The target is an annexin from Phytophthora parasitica.

Target sequence: MTTAPTSHTRPGVSHARLKAKADAVKLYDAGEGRWGTDETTFVRILFSSPREHLVLVNDIYKKKYVSDLEEAVRGEFSGYATEALVFYVRLALEPDMAIAIHFERMMKGLGTDEKGLSAAVIRYHWMQPRVEQLYEKLYGRSLEERIRTDTDANYGDLLVTLLHIPTDDDESSRNSDSDSSSGKEPENAT

Starting minibinder sequence: MSFFFDDDDTEKPKESFSKFFEKLGFDSEEAEELAEKAMSNLSSFTGGDSDDVVDLVKDFLILL

Predicted structure:
Amino acid sequence: MTTAPTSHTRPGVSHARLKAKADAVKLYDAGEGRWGTDETTFVRILFSSPREHLVLVNDIYKKKYVSDLEEAVRGEFSGYATEALVFYVRLALEPDMAIAIHFERMMKGLGTDEKGLSAAVIRYHWMQPRVEQLYEKLYGRSLEERIRTDTDANYGDLLVTLLHIPTDDDESSRNSDSDSSSGKEPENAT
Amino acid sequence: MSFFFDDDDTEKPKESFSKFFEKLGFDSEEAEELAEKAMSNLSSFTGGDSDDVVDLVKDFLILL
């Protein structure tokens, strides 16, 4: 009796992972797997790919080559290009972490970029509390405490209030379904 | 919208991306396509609108 493959499996998911595997191989061959660096291939894949694709590529790249995409970028680029590309990859893979780093840049040093801080608070309040949790993990103090210390009391109170305004248009990233993008449960458990 | 009322802020980030891609060896046409894609992706990655992404893109481009 012939054993036909079932069409129960979703081909779109299979093709997405096959494409991501092909791109992970292309990234390796453009960088770590060759003499020099094929920077255009590396950059084309990074900037042409939607977020979900880059998450898959990163997972596959790490499993095949031990490095992740951030480490690959650090190994293949130098100078300001390296940090910009790392930040881009972080935004794609871990946007909460990238924004936590951005808040620190606004407050780092002797002064505070209050315009940048205010813009970041207004722009990224929908990403709380995840950004706050990562900020504390990265820098050893809460984002709220840092804002209050680096600004006048009334202004700091306003910023912290704005930071915690819930959003109604975005899915809340407080504690909903933006936990781990690579930790998908088996979808075929029916 | 930056695209209708003040195109100066939108044009600078896009030009900076295009220049970066050209320095890496892309021709002007593909560099412009990648620059637009980069702007769109940055907005998508953070869930902001085009106004919100301009300041983030400026900080990103300073790193370039």
């Amino acid at each position: 009796m012939t054993t036909a493959p079932t069409s129960h499996t979703r081909p779109g998911v299979s093709h997405a992972r096959l494409k991501a595997k092909a791109d992970a191989v292309k990234l390796y061959d453009a960088g770590e797997g060759r003499w020099g660096t094929d920077e255009t291939t590396f950059v084309r894949i990074l900037f042409s790919s939607p977020r979900e694709h880059l998450v898959l590529v990163n997972d596959i790249y790490k499993k095949k080559y031990v490095s992740d995409l951030e480490e690959a970028v650090r190994g293949e680029f130098s100078g300001y290009a390296t940090e910009a590309l790392v930040f881009y990859v972080r935004l794609a893979l871990e946007p909460d972490m990238a924004i936590a780093i951005h808040f620190e840049r606004m407050m780092k040093g002797l002064g505070t970029d209050e315009k940048g801080l205010s813009a970041a608070v207004i722009r990224y309040h929908w990403m709380q509390p995840r950004v706050e949790q990562l900020y504390e993990k990265l820098y050893g103090r809460s984002l709220e405490e840092r804002i209050r210390t680096d600004t006048d009391a009334n202004y700091g109170d306003l910023l912290v209030t704005l930071l915690h305004i819930p959003t109604d248009d975005d899915e809340s990233s407080r504690n909903s379904d933006s936990d781990s993008s690579s930790g998908k449960e088996p979808e075929n458990a029916t | 919208m930056s695209f209708f009322f003040d195109d100066d802020d939108t044009e600078k980030p896009k030009e900076s991306f295009s220049k970066f891609f050209e320095k890496l060896g892309f021709d002007s046409e593909e560099a412009e396509e990648l620059a637009e894609k980069a702007m769109s992706n940055l907005s998508s990655f953070t869930g902001g609108d085009s106004d919100d992404v301009v300041d983030l893109v400026k900080d990103f481009l300073i790193l370039l």

Every structure and binding effect described here is predicted by computer, and none is measured.

## Step 1: F20K and F45Y

The binder's Phe20, in helix 1, rests on the target's Leu85, while its Phe45, in helix 2, packs against the target's Arg51, Tyr88, Leu91 and Ala92. Introducing F20K and F45Y is predicted to keep affinity about the same, and the starting design remains the running best.

Lys20 finds no lasting partner. Tyr45 retains the old packing, adds the target's Pro50, and hydrogen bonds to its Tyr88 and Ser49 backbone. Keeping the ring probably preserves the fit, although gains here could mask losses elsewhere.

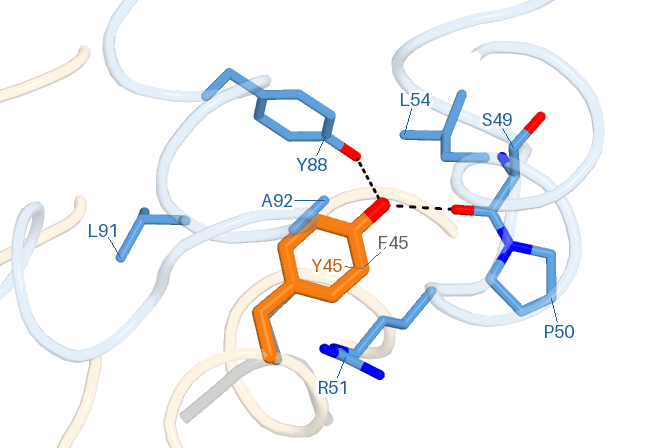
F45Y near the target's Ser49, Arg51, Tyr88 and Leu91, with the old side chain gray, the new one orange and target residues blue. Dashes in these pictures mark polar contacts in a single prediction; the text follows the consensus of the predictions, so the two can differ.

## Step 2: F26A, F45S and L56Y

The binder's loop residue Phe26 covers the target's Thr40, Val43 and Arg44. Its Phe45 lies against the target's Tyr88 patch, and its Leu56, in helix 3, meets the target's Tyr124. If F26A, F45S and L56Y are tested, they should come out far behind the running best.

No reliable bound arrangement emerges. Serine cannot cover the surface that Phe45 did, and tyrosine may crowd position 56, but the effects cannot be separated.

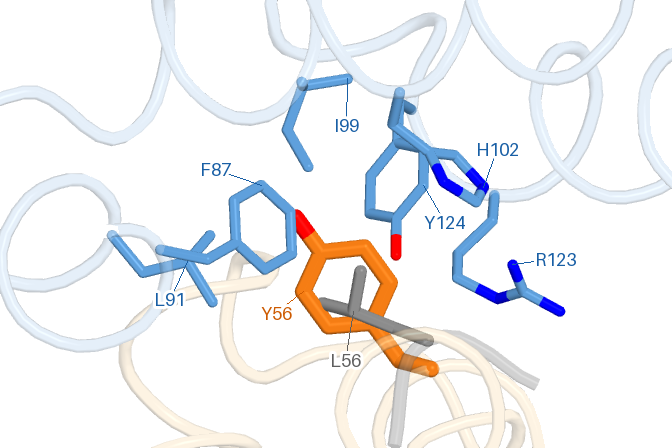
L56Y, overlaid on the earlier pose, near the target's Leu91, His102 and Tyr124.

## Step 3: F20S, L34I and F45R

Along with Phe20 and Phe45, this step alters the binder's Leu34, which grazes the target's Phe47 and Ser48 from helix 2. With F20S, L34I and F45R, engagement with the target likely fades.

The binder shifts, Ser20 loses steady contact, and Ile34 meets the target's Arg44. Arg45 still packs and forms backbone hydrogen bonds, but no longer lies against the target's Arg51. A charged chain may suit this largely nonpolar patch less than a ring does.

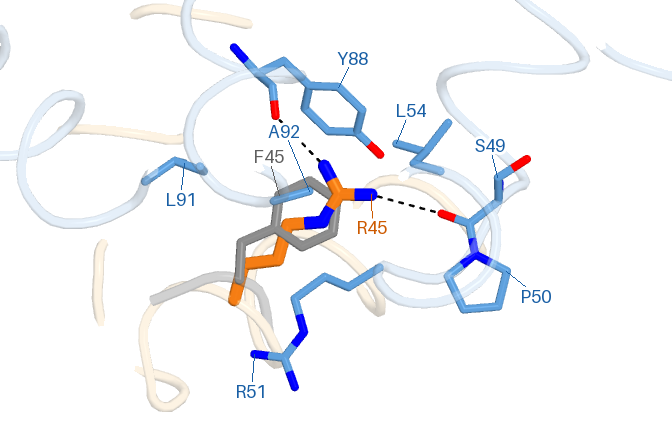
F45R near the target's Ser49, Arg51, Tyr88 and Leu91.

## Step 4: F17E, E30D and L64N

The binder's Phe17 brushes the target's Phe47, its Glu30 forms a salt bridge with the target's Arg44, and its terminal Leu64 rests on the target's Ala84. Introducing F17E, E30D and L64N lowers predicted affinity.

Asp30 keeps the bridge, Glu17 has no stable contact, and Asn64 moves to the target's Tyr80. As the binder shifts, its Leu63 leaves the target's Ala84 and Phe87, so weaker hydrophobic packing is a plausible cause.

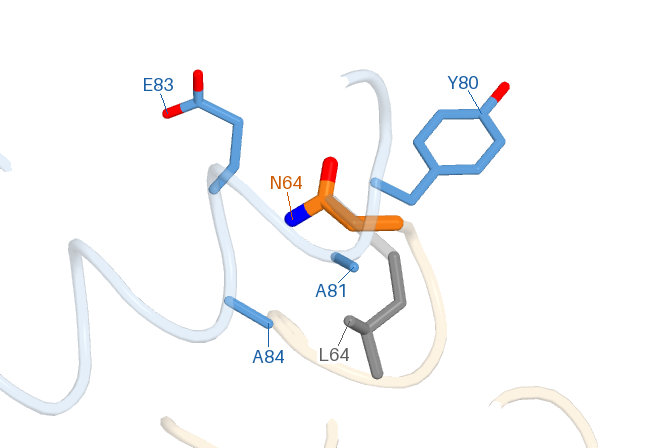
L64N near the target's Tyr80 and Ala84.

## Step 5: L24Y, L34K and D59R

The binder's Leu24, in helix 1, touches the target's Val43. Its Leu34 sits at the interface edge, and its Asp59, in helix 3, hydrogen bonds to the target's His102. A variant with L24Y, L34K and D59R should come out behind the running best.

In a shifted pose, Tyr24 reaches the target's Glu39, Val43 and Phe77. However, Lys34 puts a positive charge beside the target's Arg44, and Arg59 loses its partner. These costs may outweigh the added packing.

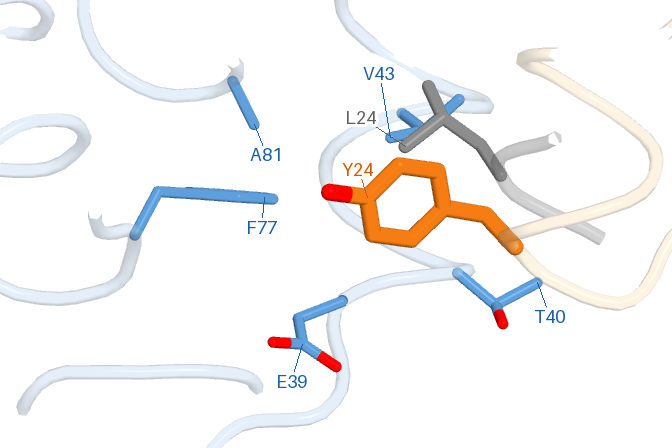
L24Y near the target's Glu39, Thr40, Val43 and Phe77.

## Step 6: F17N and A38R

The binder's Phe17 skims the target's Phe47, and its Ala38, in helix 2, packs directly against that ring. The F17N and A38R variant's engagement with the target likely weakens.

Asn17 makes no lasting contact. Arg38 still meets the ring, but the binder loses packing on the target's Val43 and Ser48. A long side chain may hold the surfaces apart where a methyl group lets them close.

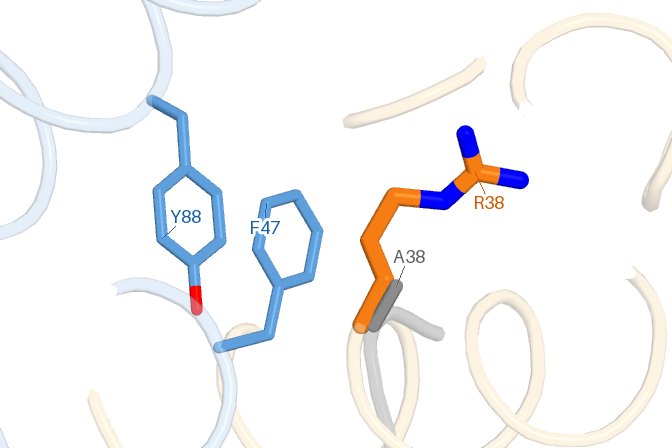
A38R near the target's Phe47 and Tyr88.

## Step 7: L34Y and L56M

The binder's Leu34 lies lightly against the target's Phe47 and Ser48, and its Leu56 contacts the target's Tyr124. Introducing L34Y and L56M leaves predicted affinity about level, so the running best stands.

Tyr34 packs on the target's Arg44 and Phe47, while Met56 keeps the old contact. Both sites appear to tolerate these uncharged replacements without a net benefit.

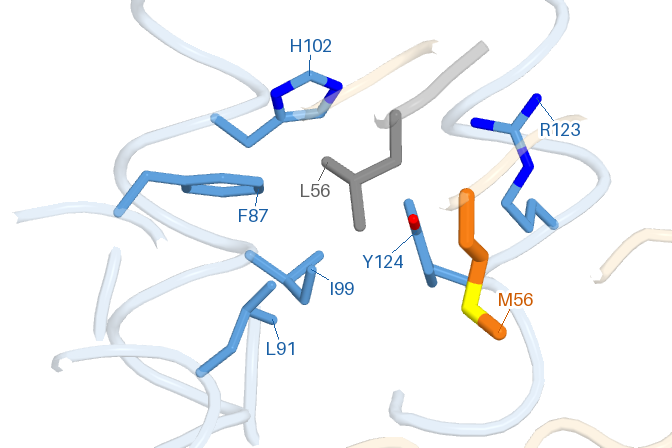
L56M near the target's Leu91, His102 and Tyr124.

## Step 8: G25I, N41Y and L63R

The binder's Gly25 sits in a loop just touching the target's Thr40. Its Asn41, in helix 2, hydrogen bonds to the target's Tyr88 and the backbone of Phe47 and Ser49. Its Leu63, in helix 3, packs among the target's Glu83, Ala84, Phe87 and Arg105. If G25I, N41Y and L63R are tested, they should fall far behind the running best.

The prediction settles on no dependable complex. Tyrosine probably cannot reproduce asparagine's compact bonding network, arginine may be repelled by the target's Arg105, and isoleucine may strain the loop.

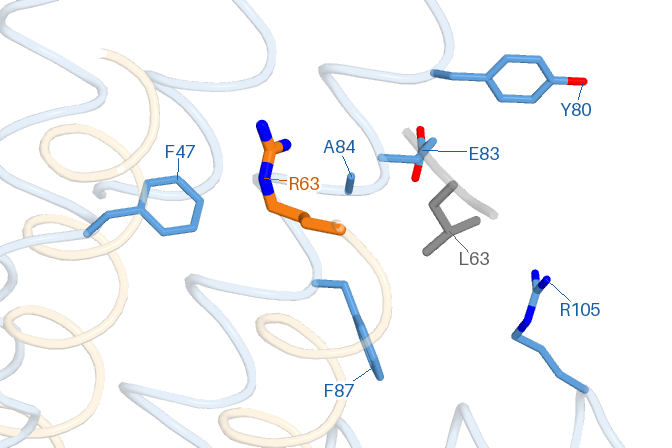
L63R, overlaid on the earlier pose, near the target's Ala84, Phe87 and Arg105.

## Step 9: K37S, A38F and L63N

The binder's Lys37, in helix 2, leans on the target's Ser48. Its Ala38 meets the target's Phe47, and its Leu63 fills the site beside the target's Phe87. With K37S, A38F and L63N, engagement likely declines.

Ser37 keeps its contact and Phe38 adds the target's Tyr88, but the binder moves. Asn63 ends up at the target's Met106, and the binder's Asn41 loses a backbone hydrogen bond. Bulk at 38 or polarity at 63 could explain the displacement.

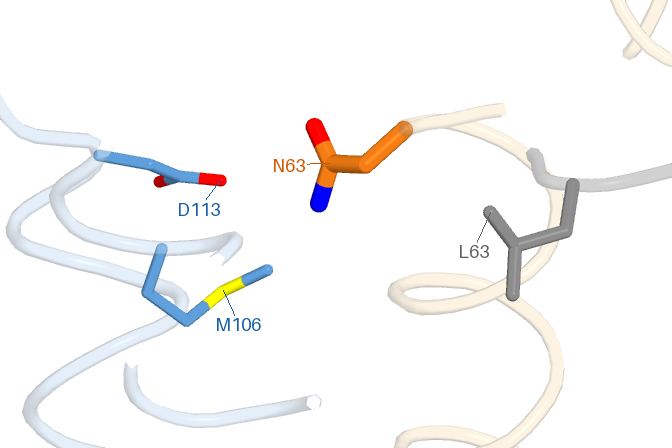
L63N near the target's Met106 and Asp113, with the old binder overlaid on the new pose.

## Step 10: F21R, F26L and F60H

The binder's Phe21, in helix 1, covers the target's Val43 and Phe47, and its Phe26 also reaches that valine. Its Phe60, in helix 3, packs against the target's Ala84, Phe87 and Tyr88. Introducing F21R, F26L and F60H sharply lowers predicted affinity.

The pose changes, Arg21 has no steady partner, Leu26 makes only glancing contact, and His60 retains just the target's Phe87. Putting polar groups at 21 and 60 probably undermines the hydrophobic center of the interface.

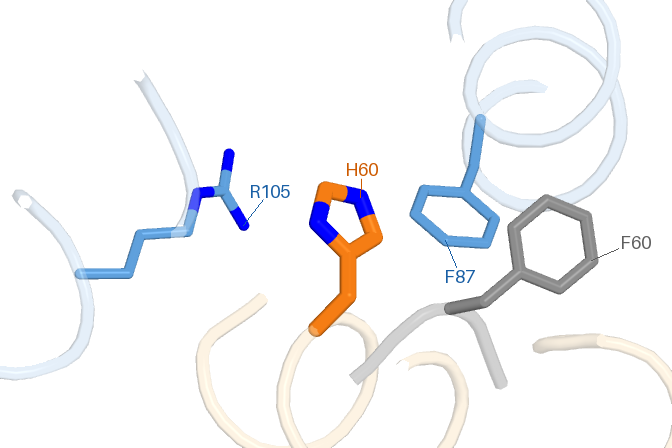
F60H near the target's Phe87 and Arg105, with the old binder overlaid on the new pose.

## Step 11: F26V, K37S and T46V

The binder's Phe26 spans the target's Thr40, Val43 and Arg44, and its Lys37 touches the target's Ser48. Its Thr46, in helix 2, brushes the target's Leu91 and Trp126. A variant with F26V, K37S and T46V should come out ahead, and it becomes the running best.

Val26 keeps only the target's Thr40, and Ser37 and Val46 make light contacts, so the contacts do not readily explain the gain. Valine may suit the nonpolar surroundings at 46 better than threonine. Position 26 apparently does not need a ring.

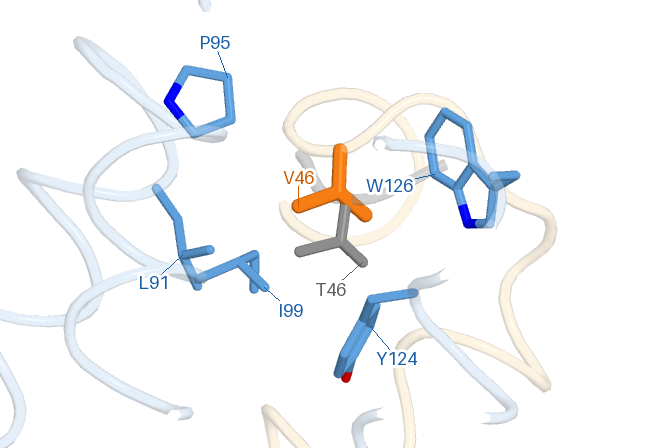
T46V near the target's Leu91, Pro95 and Trp126.

## Step 12: L24Y and L56A

In the new running best, the binder's Leu24 touches the target's Glu39 and Val43, and its Leu56 touches the target's Leu91 and His102. The L24Y and L56A variant's engagement likely intensifies, and both changes are carried forward.

Tyr24 adds packing on the target's Phe77 and a backbone hydrogen bond with its Thr40. Ala56 makes little contact but may let the binder settle closer, since its Val46 now packs on the target's Trp126 and its Asp59 regains the target's His102. L24Y also appears in step 5, where the accompanying changes may have hidden a benefit.

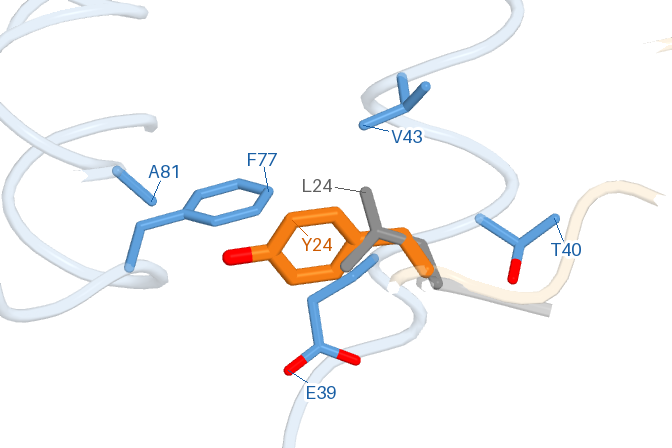
L24Y near the target's Glu39, Thr40, Val43 and Phe77.

## Step 13: E30M, L34E and F60Y

The binder's Glu30 pairs with the target's Arg44, and its Leu34 now packs on the target's Arg44, Phe47 and Ser48. Its Phe60 lies among the target's Phe47, Ala84, Phe87 and Tyr88. Introducing E30M, L34E and F60Y is expected to reduce affinity greatly.

Glu34 takes over the salt bridge that Met30 cannot make, but gives up leucine's packing. Tyr60 hydrogen bonds to the target's His102 and keeps only Phe87 of its former partners. The new polar interactions seem a poor exchange for hydrophobic contact.

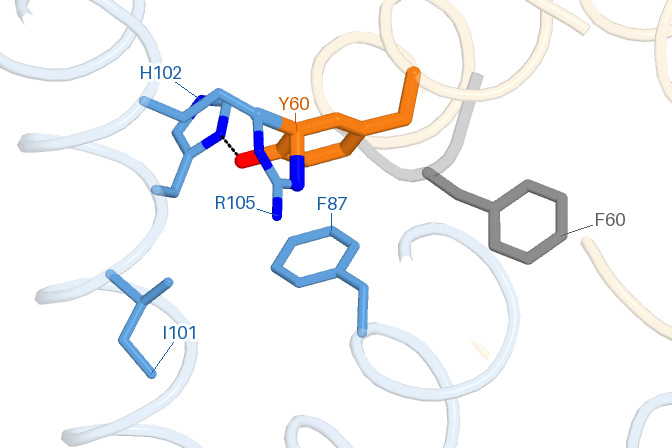
F60Y near the target's Phe87 and His102, with the old binder overlaid on the new pose.

## Step 14: Y24F, G25M and L64F

The binder's Tyr24 packs on the target's Glu39, Val43 and Phe77, its Gly25 grazes the target's Thr40, and its Leu64 meets the target's Ala84. If Y24F, G25M and L64F are tested, they should trail the running best.

Phe24 and Phe64 preserve the old contacts, and Met25 adds packing on the target's Thr40 and Val43. These contacts leave the decline unexplained, although helix 2 loses several interactions and the loop may need glycine's flexibility.

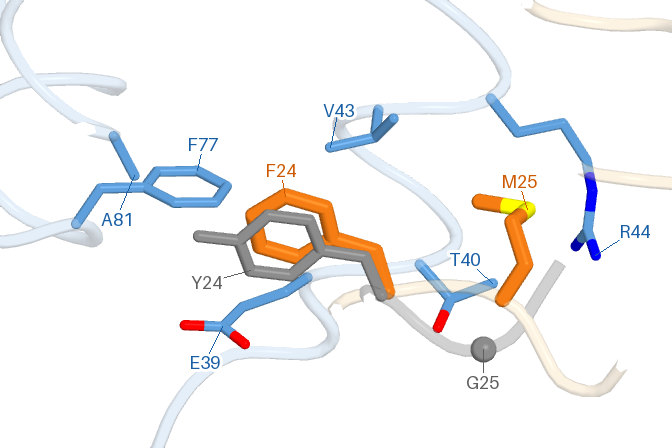
Y24F and G25M near the target's Glu39, Thr40, Val43 and Phe77.

## Step 15: N41I, D55S and L63Q

The binder's Asn41 holds its hydrogen bond network, its Asp55 forms a salt bridge from helix 3 to the target's Arg123, and its Leu63 packs on the target's Ala84, Phe87 and Arg105. With N41I, D55S and L63Q, engagement likely fades steeply.

Ile41 touches the target's Ser48 and Ser49, but its side chain cannot hydrogen bond. Ser55 loses the bridge, and Gln63 only skims the target's Tyr80. Three anchors disappear together, and any could contribute.

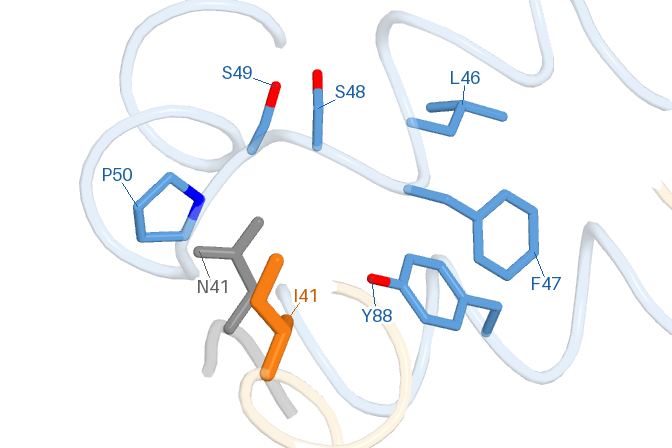
N41I near the target's Phe47, Ser48, Ser49 and Tyr88.

## Step 16: S37V, A38L and G48M

The binder's Ser37 now hydrogen bonds to the backbone of the target's Phe47, whose ring meets the binder's Ala38. The binder's loop residue Gly48 brushes the target's Trp126. Introducing S37V, A38L and G48M lowers predicted affinity markedly.

No trustworthy pose is found. Valine lacks serine's hydroxyl, and all three changes add bulk. As in steps 6 and 9, crowding at 38 is a plausible contributor.

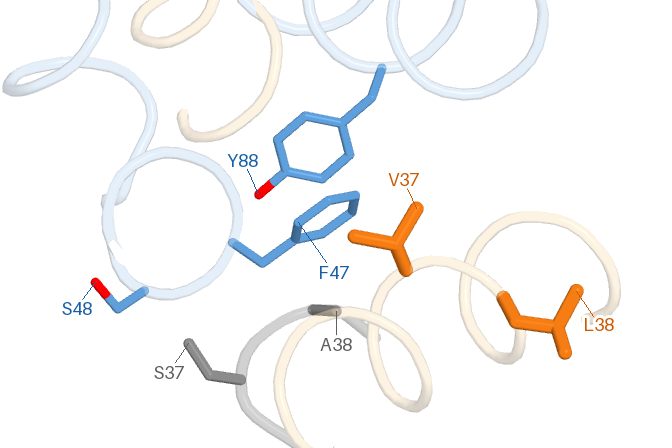
A38L and S37V, overlaid on the earlier pose, near the target's Phe47, Ser48 and Tyr88.

## Step 17: D7A and D52R

Neither the binder's loop residue Asp7 nor its Asp52, in helix 3, has a steady target contact in the running best. A variant with D7A and D52R should come out about level, and neither change is kept.

Ala7 remains without a partner, while Arg52 packs on the target's Trp126. Arginine often lies favorably against aromatic rings, but this contact brings no evident net gain.

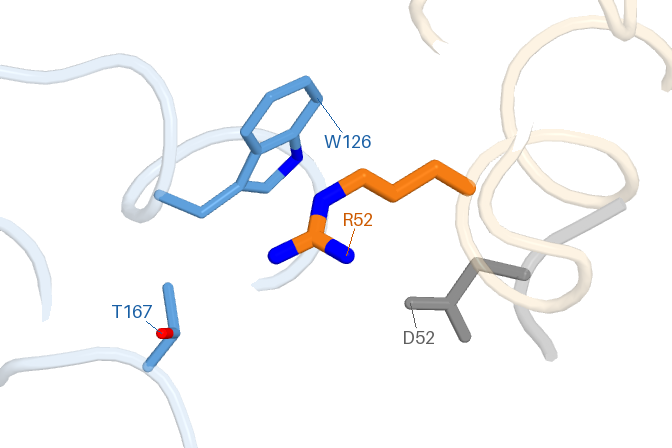
D52R near the target's Trp126 and Thr167.

## Step 18: L42F, S44E and D52R

In helix 2, the binder's Leu42 packs on the target's Tyr88, and its Ser44 makes a backbone hydrogen bond with the target's Arg51. Its Asp52 is still unpartnered. With L42F, S44E and D52R, engagement likely strengthens, giving a new running best.

Phe42 covers the target's Leu91 as well as Tyr88, and Glu44 packs along the target's Arg51 while hydrogen bonding to its backbone. Arg52 again meets the target's Trp126, though close to the like charge of its Arg174. Given step 17, the gain more probably comes from 42, 44 or the combination than from D52R alone.

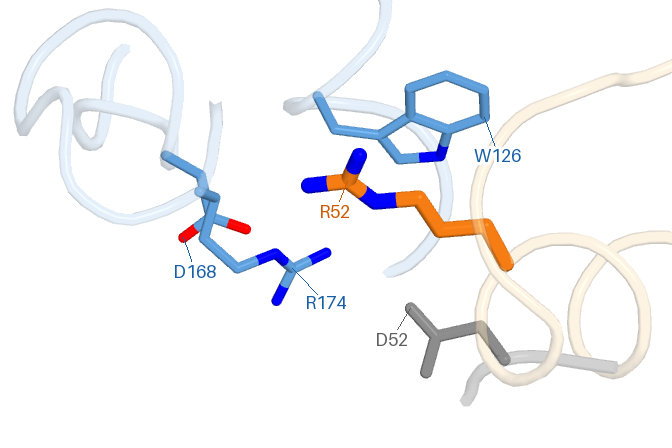
D52R near the target's Trp126, Asp168 and Arg174.

## What the target favors

The best design overall comes from step 18 and carries L24Y, F26V, K37S, L42F, S44E, T46V, D52R and L56A. It is predicted to bind far better than the starting design, with a confidently modelled interface.

Final sequence: MSFFFDDDDTEKPKESFSKFFEKYGVDSEEAEELAESAMSNFSEFVGGDSDRVVDAVKDFLILL

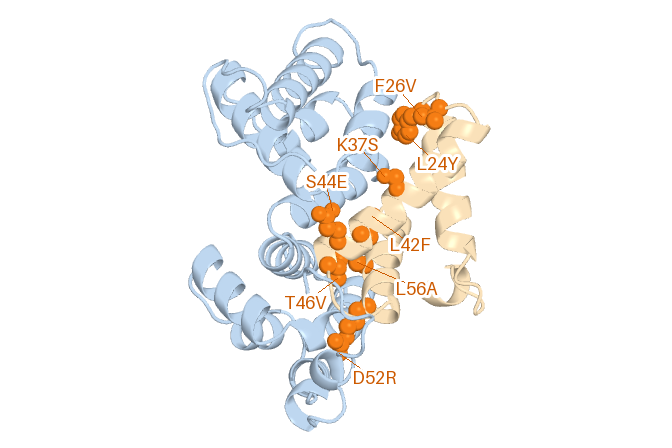
The final complex, with the target pale blue, the binder pale orange and side chains that differ from the start as orange spheres.

The predictions favor broad hydrophobic coverage of the target's Val43, Phe47, Ala84, Phe87, Tyr88 and Leu91. The binder supplies this through phenylalanines at 20, 21, 42, 45 and 60, tyrosine at 24, and leucines at 34, 63 and 64. Small residues suit binder positions 37, 38 and 56, and valine suits 26 and 46.

The favored polar contacts are precisely placed. The binder's Ser37 and Asn41 bond to the target's backbone around Phe47, and its Glu44 to that of the target's Arg51. The binder's Glu30 and Asp59 pair with the target's Arg44 and Arg123.

Since the changes come in groups, individual assignments remain inferences. On that basis, the predictions argue against enlarging the binder's Ala38, replacing its Gly25 or Asn41, placing charge at 34, removing the ring at 45, or putting polar side chains at 21, 60 and 63.